# Exploring a minibinder interface with GTP cyclohydrolase 1 type 2 homolog

The target was a GTP cyclohydrolase 1 type 2 homolog from Bacteroidota.

Target sequence: MKIKEIVSALERFAPLPLQDGFDNAGLQIGLTDAEATGALLCLDVTEAVLDEAIALGFNLVVSHHPLIFKGYKSITGKDYVERCMLKAIKNDIVIYSAHTNLDNAEWG

Starting binder: DEELPIVFRIERDDEDEEDENGKKKYDYGSFPLPMKKGEKGAEEFLKNFHLLVKAYKSGKSANDRIRKVKEAMEKIRNQ

Folding the sequences together gives this model.
């Protein structure tokens, strides 16, 4: 099952337009054509989360809180967000956020 | 054979605890939640993720959050 198929299914049940105006839910980083090997679910993306995903051999991380909340003019590892972006890229890990779109979804 | 391995990871918020060697104690819960491949499996997975997030957010301490997540996991397993 490709990661893009998982992302498409998630967005059918928690559509991105449901997110609050301040939010940046959805795909954060990575290429979704790869076959999914496993997923690590978390509240917040940290380097420890990514290290665990690497150790498990998982190439998808789904977080509740978005990793990226602003535009970046450079990515050089200056803060934890940039270091997480670099680590995910170097290890072919896709990061996706289901945030307020998830909170606002209806399913009973 | 038709499942994607998925683990729900939570972190303990007890940042001030150190072990007997002065190293920071990191304790977290890792809870297997395999997803059946396909659209129905992804829907069920997302429902379960949402339930676990709500359980986690309802906790008032690291131990309470882990307990709340364990309770939600039991509910999911008993479906």
């Amino acid at each position: 099952m490709k990661i893009k198929e998982i992302v498409s299914a998630l967005e059918r049940f928690a559509p991105l337009p449901l997110q609050d105006g301040f939010d940046n839910a959805g795909l954060q980083i990575g290429l979704t054509d790869a076959e999914a090997t496993g997923a690590l679910l978390c509240l917040d993306v940290t380097e420890a989360v990514l290290d665990e995903a690497i150790a498990l051999g998982f190439n998808l991380v789904v977080s509740h809180h978005p990793l990226i909340f602003k535009g970046y003019k450079s990515i050089t590892g200056k803060d934890y967000v940039e270091r997480c972006m670099l680590k995910a890229i170097k290890n072919d890990i896709v990061i996706y956020s289901a945030h307020t779109n998830l909170d606002n979804a209806e399913w009973g | 054979d038709e499942e994607l391995p998925i683990v729900f990871r939570i972190e303990r918020d007890d940042e001030d605890e150190e072990d007997e060697n002065g190293k920071k104690k990191y304790d977290y819960g890792s809870f297997p939640l395999p997803m059946k491949k396909g659209e129905k499996g992804a829907e069920e997975f997302l429902k379960n993720f949402h339930l676990l997030v709500k359980a986690y957010k309802s906790g008032k301490s690291a131990n309470d959050r882990i307990r709340k997540v364990k309770e939600a996991m039991e509910k999911i397993r008993n479906q």

All structures and binding outcomes here were computed, not measured.

## Round 1: E39D and V53S

Relative to the starting template, E39D with V53S weakened the predicted association with the target. In the binder's first helix, D39 kept the salt bridge to target R12 but no longer packed against it. S53 scarcely reached target L43 and H64, which valine had covered. Reduced packing at either position could explain the decline, and neither mutation was kept.

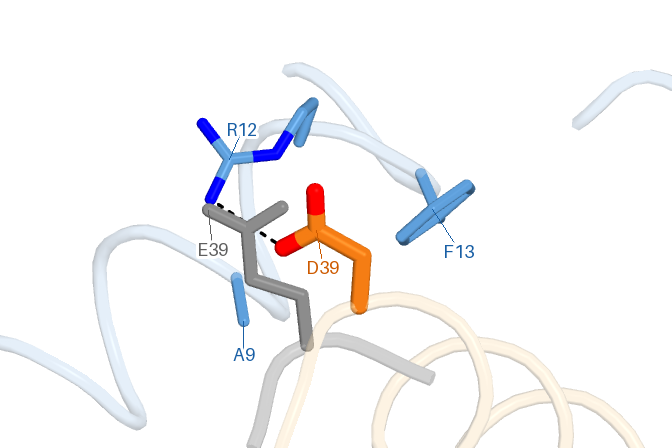
E39D near target A9, R12 and F13, with the old side chain gray, the new one orange and target residues blue. The close-ups each come from a single predicted structure, whose polar contacts are dashed; the text counts only contacts that most of the models share.

## Round 2: L4A and F49L

Against the template, the L4A/F49L variant lost heavily on predicted affinity and was dropped. L4, on the binder's first strand, had rested against target A36 and G38, while helical F49 had met target L41, V62, H64 and L102. Both mutations removed nonpolar bulk, a plausible cost, but the variant could not be placed reliably enough to read its contacts.

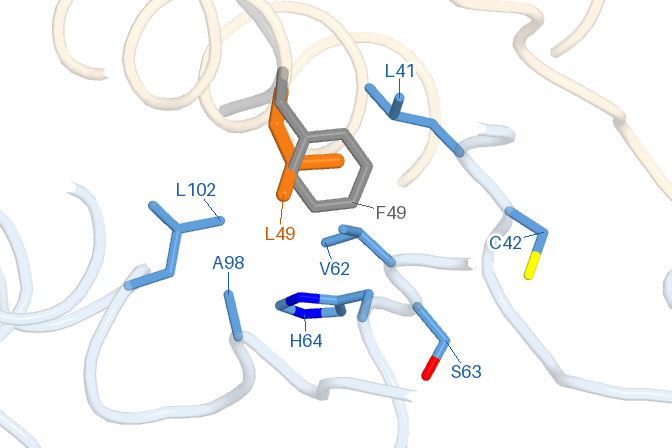
F49L with target L41, V62, H64 and L102.

## Round 3: L4Y and K47Q

With L4Y and K47Q, the binder was predicted to hold the target less firmly. Y4 retained target A36, traded G38 for M1 and I6, and hydrogen-bonded to the M1 backbone. Helical Q47 lay against target W107, as lysine had. Elsewhere, binder F8 lost target L43 and binder K37 lost target M1, perhaps outweighing the new contacts. The template stood.

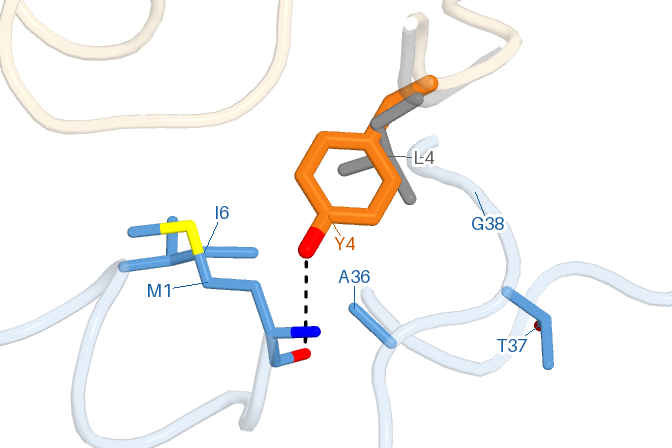
L4Y among target M1, I6, A36 and G38.

## Round 4: P32R, A42K and Y56F

Together, P32R, A42K and Y56F greatly strengthened the modelled association relative to the template, and all were carried forward. In the first helix, A42 had only grazed target A9 and L10, whereas K42 reached target M1 and formed a salt bridge with E5. Losing its hydroxyl, residue 56 moved from target L43 to L41 and C42, a nonpolar patch that plausibly suited phenylalanine. Position 32, on the second strand, made no lasting contact before or after.

The whole binder also shifted, so that its Y28, E43 and F45 engaged target E52, R12 and M1, respectively. No single mutation could be credited.

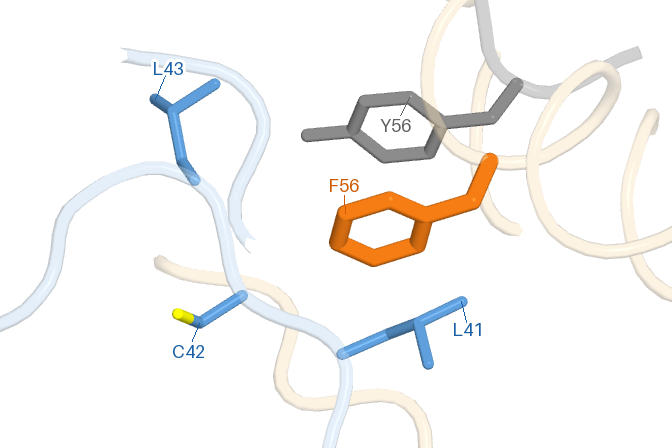
Y56F beside target L41, C42 and L43, with the old binder overlaid on the new pose.

## Round 5: P5Q and F56R

The P5Q/F56R variant fell far behind the new template on computed affinity and was discarded. On the first strand, Q5 preserved the backbone hydrogen bond to target A39 and contact with F58, but gave up T37 and G38. R56 left target L41 and C42 for L43, and the binder moved, separating its Y28 from target E52. A charged side chain probably suited that nonpolar patch poorly, though losing proline may also have mattered.

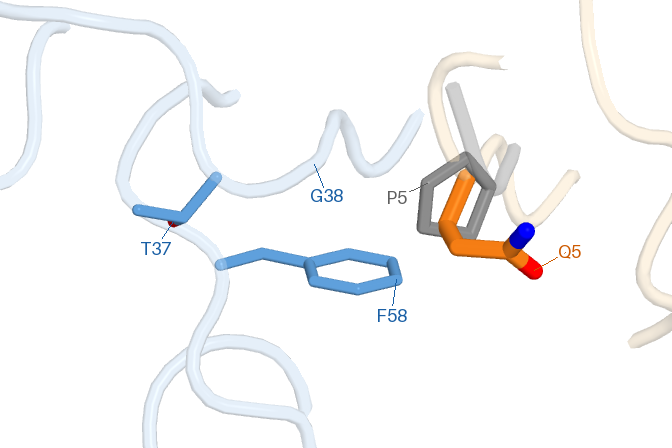
P5Q near target T37, G38 and F58.

## Round 6: I6V, F8A and K57H

Carrying I6V, F8A and K57H, the binder had a looser predicted hold on the target. Along the first strand, V6 gained contact with target L41 while A8 nearly lost it. Helical H57 hydrogen-bonded to the target backbone at C42, H64 and A98, where lysine had bonded at A98 and H99. These bonds may not have made up for removing the F8 ring. The template was retained.

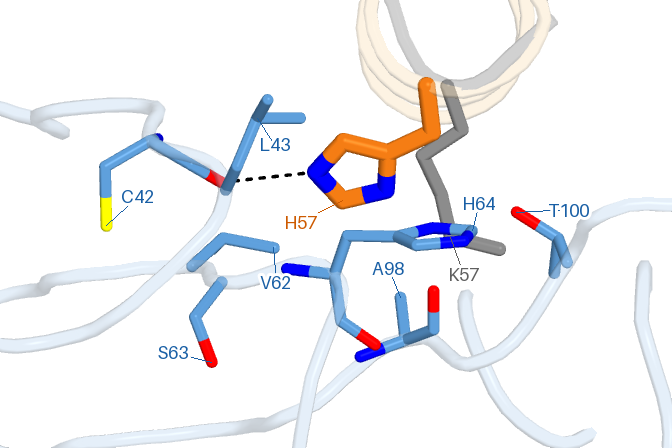
K57H among target C42, S63, H64 and A98.

## Round 7: K57M and S61N

K57M with S61N strengthened the predicted association, and this variant became the template. M57 gave up lysine's hydrogen bonds to the target backbone and lay along target V62, S63, H64 and A98. Loop position 61 remained without a stable contact, while R65 in the binder's second helix gained target L43. A flexible, uncharged side chain may have been easier to bury at 57, although N61 could have helped indirectly.

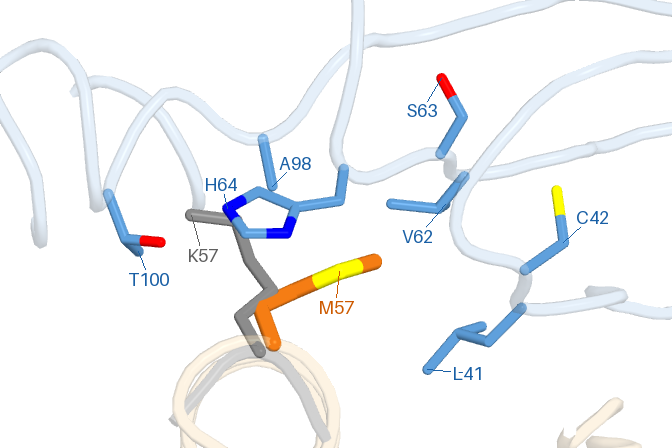
K57M beside target V62, S63, H64 and A98.

## Round 8: Y28G and M35G

Against the template, Y28G/M35G lost on modelled affinity and was set aside. Loop residue Y28 had leaned against target E52 and hydrogen-bonded to it, and glycine did neither. M35, on the second strand, had only brushed target M1. The missing tyrosine contact was a likely cost, and the glycines may also have loosened the fold.

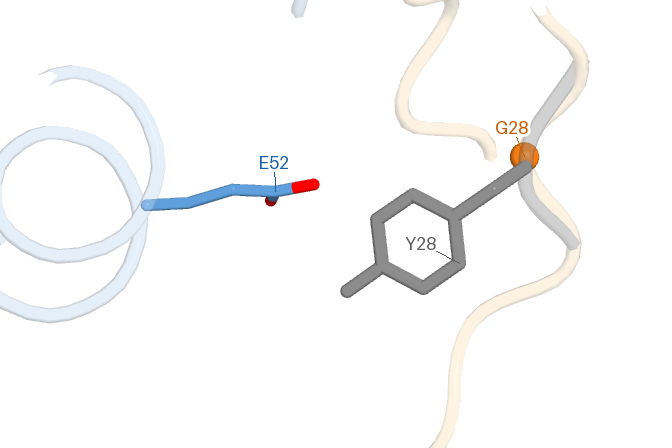
Y28G near target E52.

## Round 9: L4F and K42D

With L4F and K42D, the binder was expected to hold the target about as firmly, so the template stayed. F4 kept target A36, T37 and G38 and added A39. D42 still met target M1, but placed a negative charge near E5 where the salt bridge had been. Either that bridge contributed little or the added packing offset its loss.

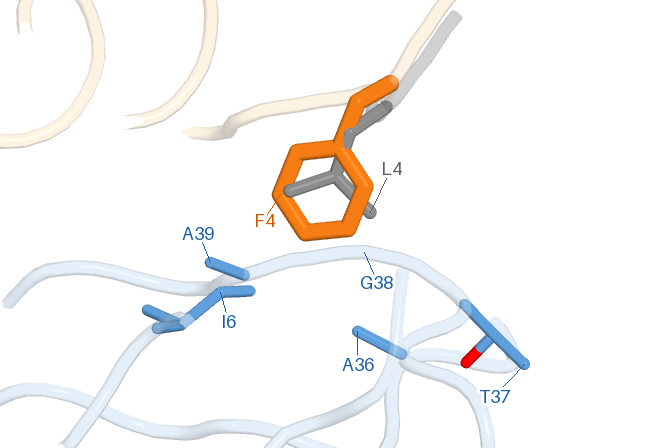
L4F beside target A36, T37, G38 and A39.

## Round 10: F8M, Y28A and F49Y

Relative to the template, F8M, Y28A and F49Y sharply weakened the computed association, and none was kept. M8 maintained contact with target L41, but A28 could not reach target E52. Y49 stayed against target I6 and L10 while losing A39. A hydroxyl in these nonpolar surroundings may have been costly, compounding the loss at position 28.

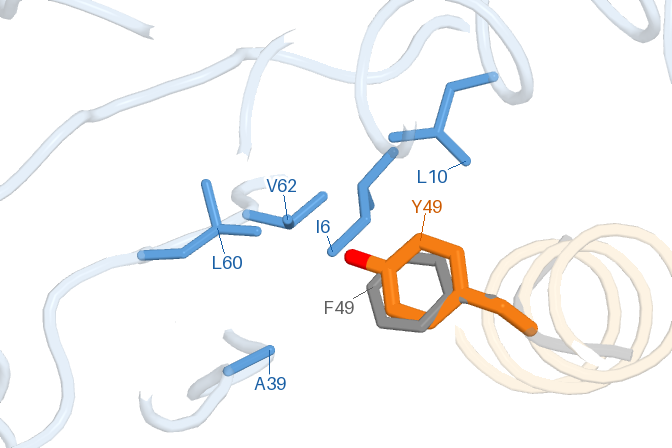
F49Y among target I6, L10, A39 and V62.

## Round 11: I6Y and R9L

The I6Y/R9L variant lost to the template by a wide margin on predicted affinity and was rejected. On the first strand, R9 had supplied a backbone hydrogen bond to target L41, contact with V49 and a salt bridge to E52. L9 merely skimmed target L41, and binder position 6 remained marginal. The binder shifted, pulling its L4 off target A36 through G38. Losing arginine probably unseated the strand, though the bulky Y6 may have contributed.

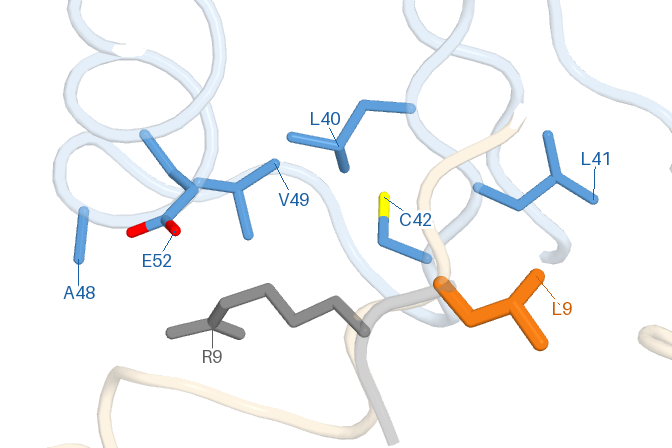
R9L with target L41, V49 and E52.

## Round 12: L4F and L46E

With L4F and L46E, the modelled hold on the target was about as firm as before, leaving the template unchanged. F4 added contacts with target I6 and A39. Helical E46 kept target A9, lost M1 and I6, and formed a salt bridge with R12, while binder E43 lost its own. These gains and losses may have roughly cancelled.

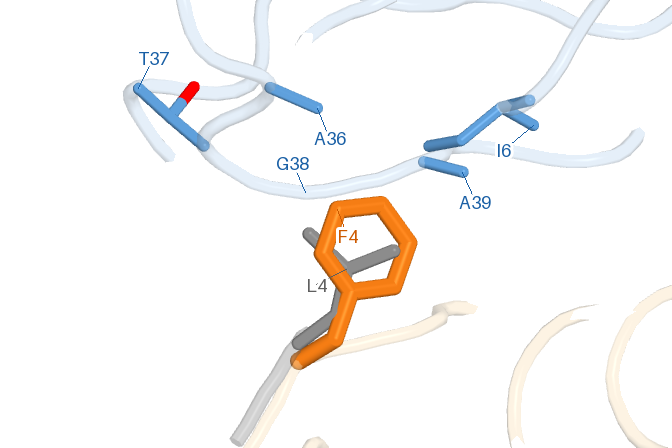
L4F near target I6 and A36 through A39.

## Round 13: P5S, F56N and M57E

P5S, F56N and M57E weakened the predicted association relative to the template and were not adopted. S5 kept its backbone bond to target A39 but lost T37 and G38. N56 still touched target L41 and hydrogen-bonded to the C42 backbone. Of methionine's partners, E57 retained only target H64. The polar replacements apparently sacrificed more in packing than they recovered in hydrogen bonding.

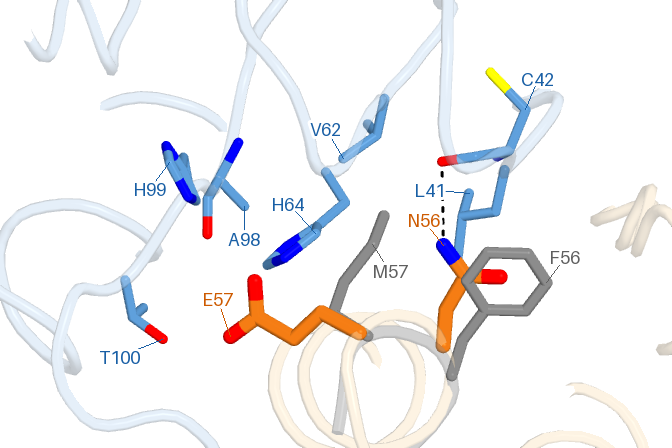
M57E and F56N among target L41, C42, V62, H64 and A98.

## Round 14: R9H, E43P and L52I

Against the template, R9H/E43P/L52I lost on computed affinity and went no further. H9 preserved the backbone bond to target L41, but a hydrogen bond replaced the salt bridge to E52. P43 gave up the bridge to target R12 and may have strained the first helix. Binder residue 52, in that helix, stayed at the fringe of target L41. Lost charge pairing was a plausible cause.

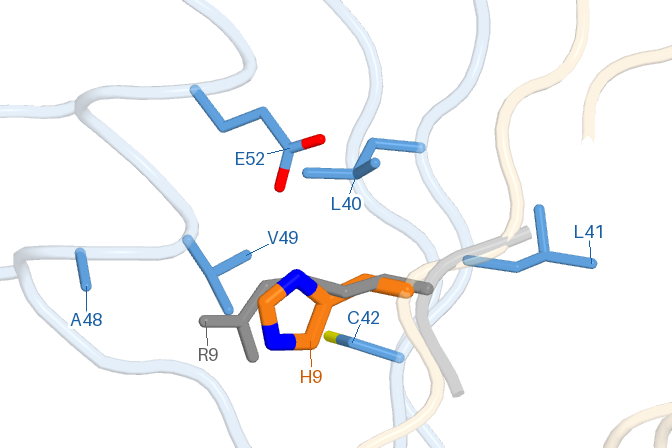
R9H beside target L41, V49 and E52.

## Round 15: E43W and F56W

With E43W and F56W, the binder was predicted to grip the target less firmly, and the template remained. W43 exchanged the salt bridge with target R12 for contact with F13. W56 kept target L41 but lost C42 despite its larger ring, suggesting that shape mattered more here than added bulk.

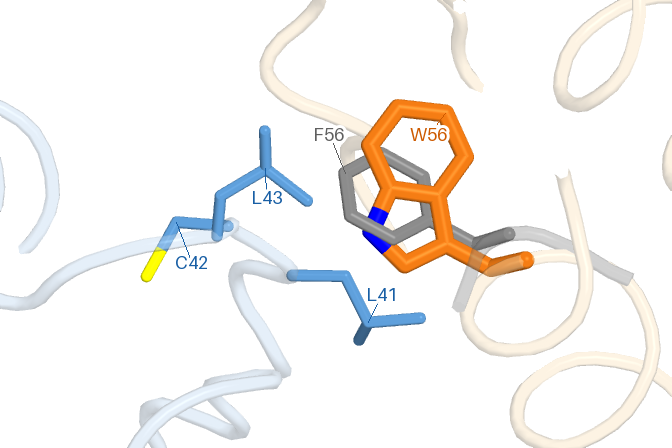
F56W near target L41, C42 and L43.

## Round 16: I6Y and K42L

Compared with the template, I6Y with K42L greatly weakened the modelled association, and both were dropped. Y6 pressed against target A39 and L41, which isoleucine had hardly reached. L42 kept target M1 but traded the E5 salt bridge for I6 and A9. The binder moved, and its L4, P5 and Y28 lost interactions with target G38, T37 and E52, respectively. The new nonpolar contacts may have come at the expense of the overall fit.

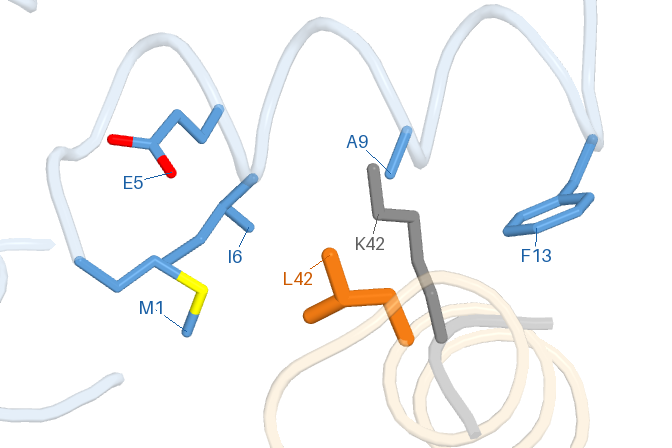
K42L among target M1, E5, I6 and A9, with the old binder overlaid on the new pose.

## Round 17: G29P and F31Y

The G29P/F31Y variant won on predicted affinity and replaced the template. Neither loop position 29 nor second-strand position 31 made persistent target contact before or after, so direct contacts did not explain the gain. Elsewhere, binder K42, V53 and F56 gained packing against target E5, L41 and L43, respectively. Proline may have stiffened the loop beside binder Y28, but its effect was not isolated.

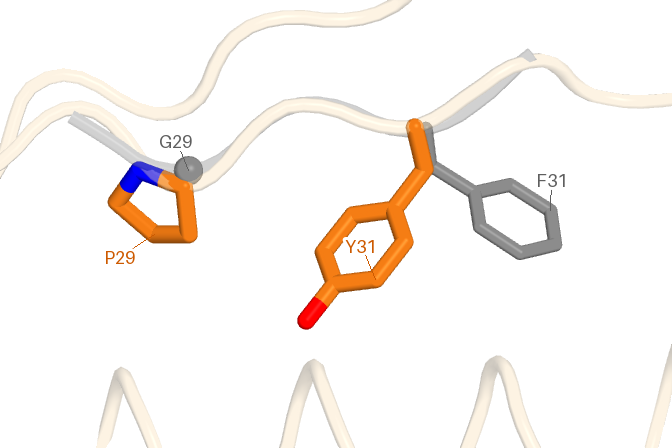
G29P and F31Y, with no target residue near enough to draw.

## Round 18: K42L, F45M and L46F

With K42L, F45M and L46F, the binder was expected to hold the target far less firmly, so the template was kept. L42 again lost the bridge to target E5. M45 abandoned target M1 and I6, while F46 traded target M1 and A9 for L10 and F13. Reshaping this helix face probably drove the accompanying shift, which broke the hydrogen bond between binder Y28 and target E52.

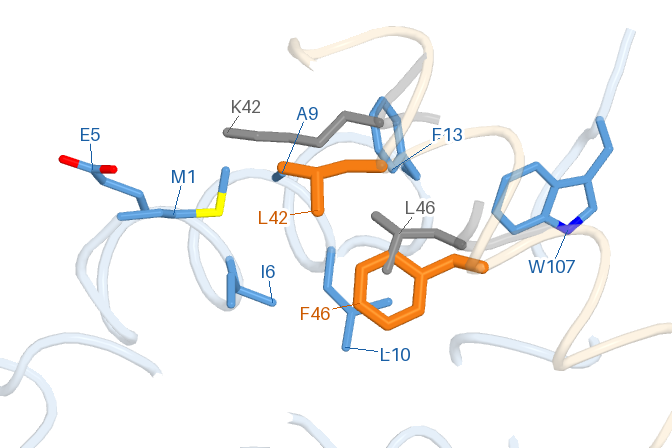
L46F and K42L near target M1, E5, I6, L10 and F13, with the old binder overlaid on the new pose.

## What the predictions favor

The best design came from round 17 and far surpassed the start in predicted affinity. It carried G29P, F31Y, P32R, A42K, Y56F, K57M and S61N.

Final binder: DEELPIVFRIERDDEDEEDENGKKKYDYPSYRLPMKKGEKGKEEFLKNFHLLVKAFMSGKNANDRIRKVKEAMEKIRNQ

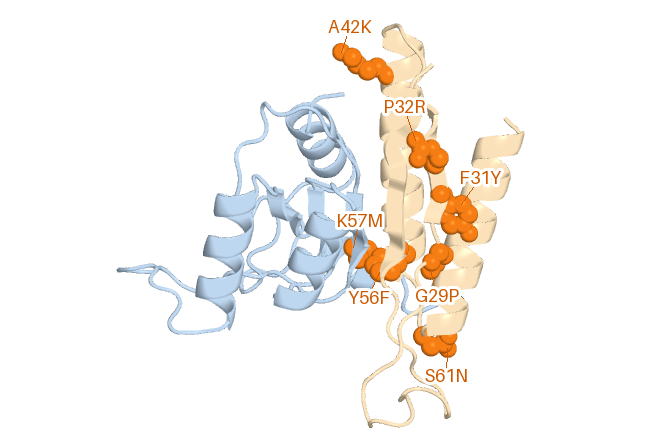
The final complex, with the target pale blue, the binder pale orange and side chains that differ from the start as orange spheres.

Because mutations always came in groups, the preferences of single positions are inferences. The predictions favor a binder strand whose P5, V7 and R9 pair with the target backbone at A39 and L41. That strand does best with leucine or phenylalanine at 4, proline at 5 and phenylalanine at 8, while arginine at 9 joins loop residue Y28 in engaging target E52.

On the first helix, they favor a nonpolar face: F45, L46 and F49 over the patch formed by target M1, I6 and L10, V53 and F56 at target L41, and methionine at 57 along target V62 through H64. Binder K42 and E43 complement target E5 and R12, although each bridge could be lost without net cost alongside other changes. P29 and Y31 appear to help indirectly.

The predictions disfavor designs with polar replacements at 5, 53 or 56, tryptophan at 56, leucine or tyrosine at 49, or the loss of R9 or Y28. They also argue against tyrosine at 6 and leucine at 42, which each time accompanied a displaced binder and much weaker predicted binding.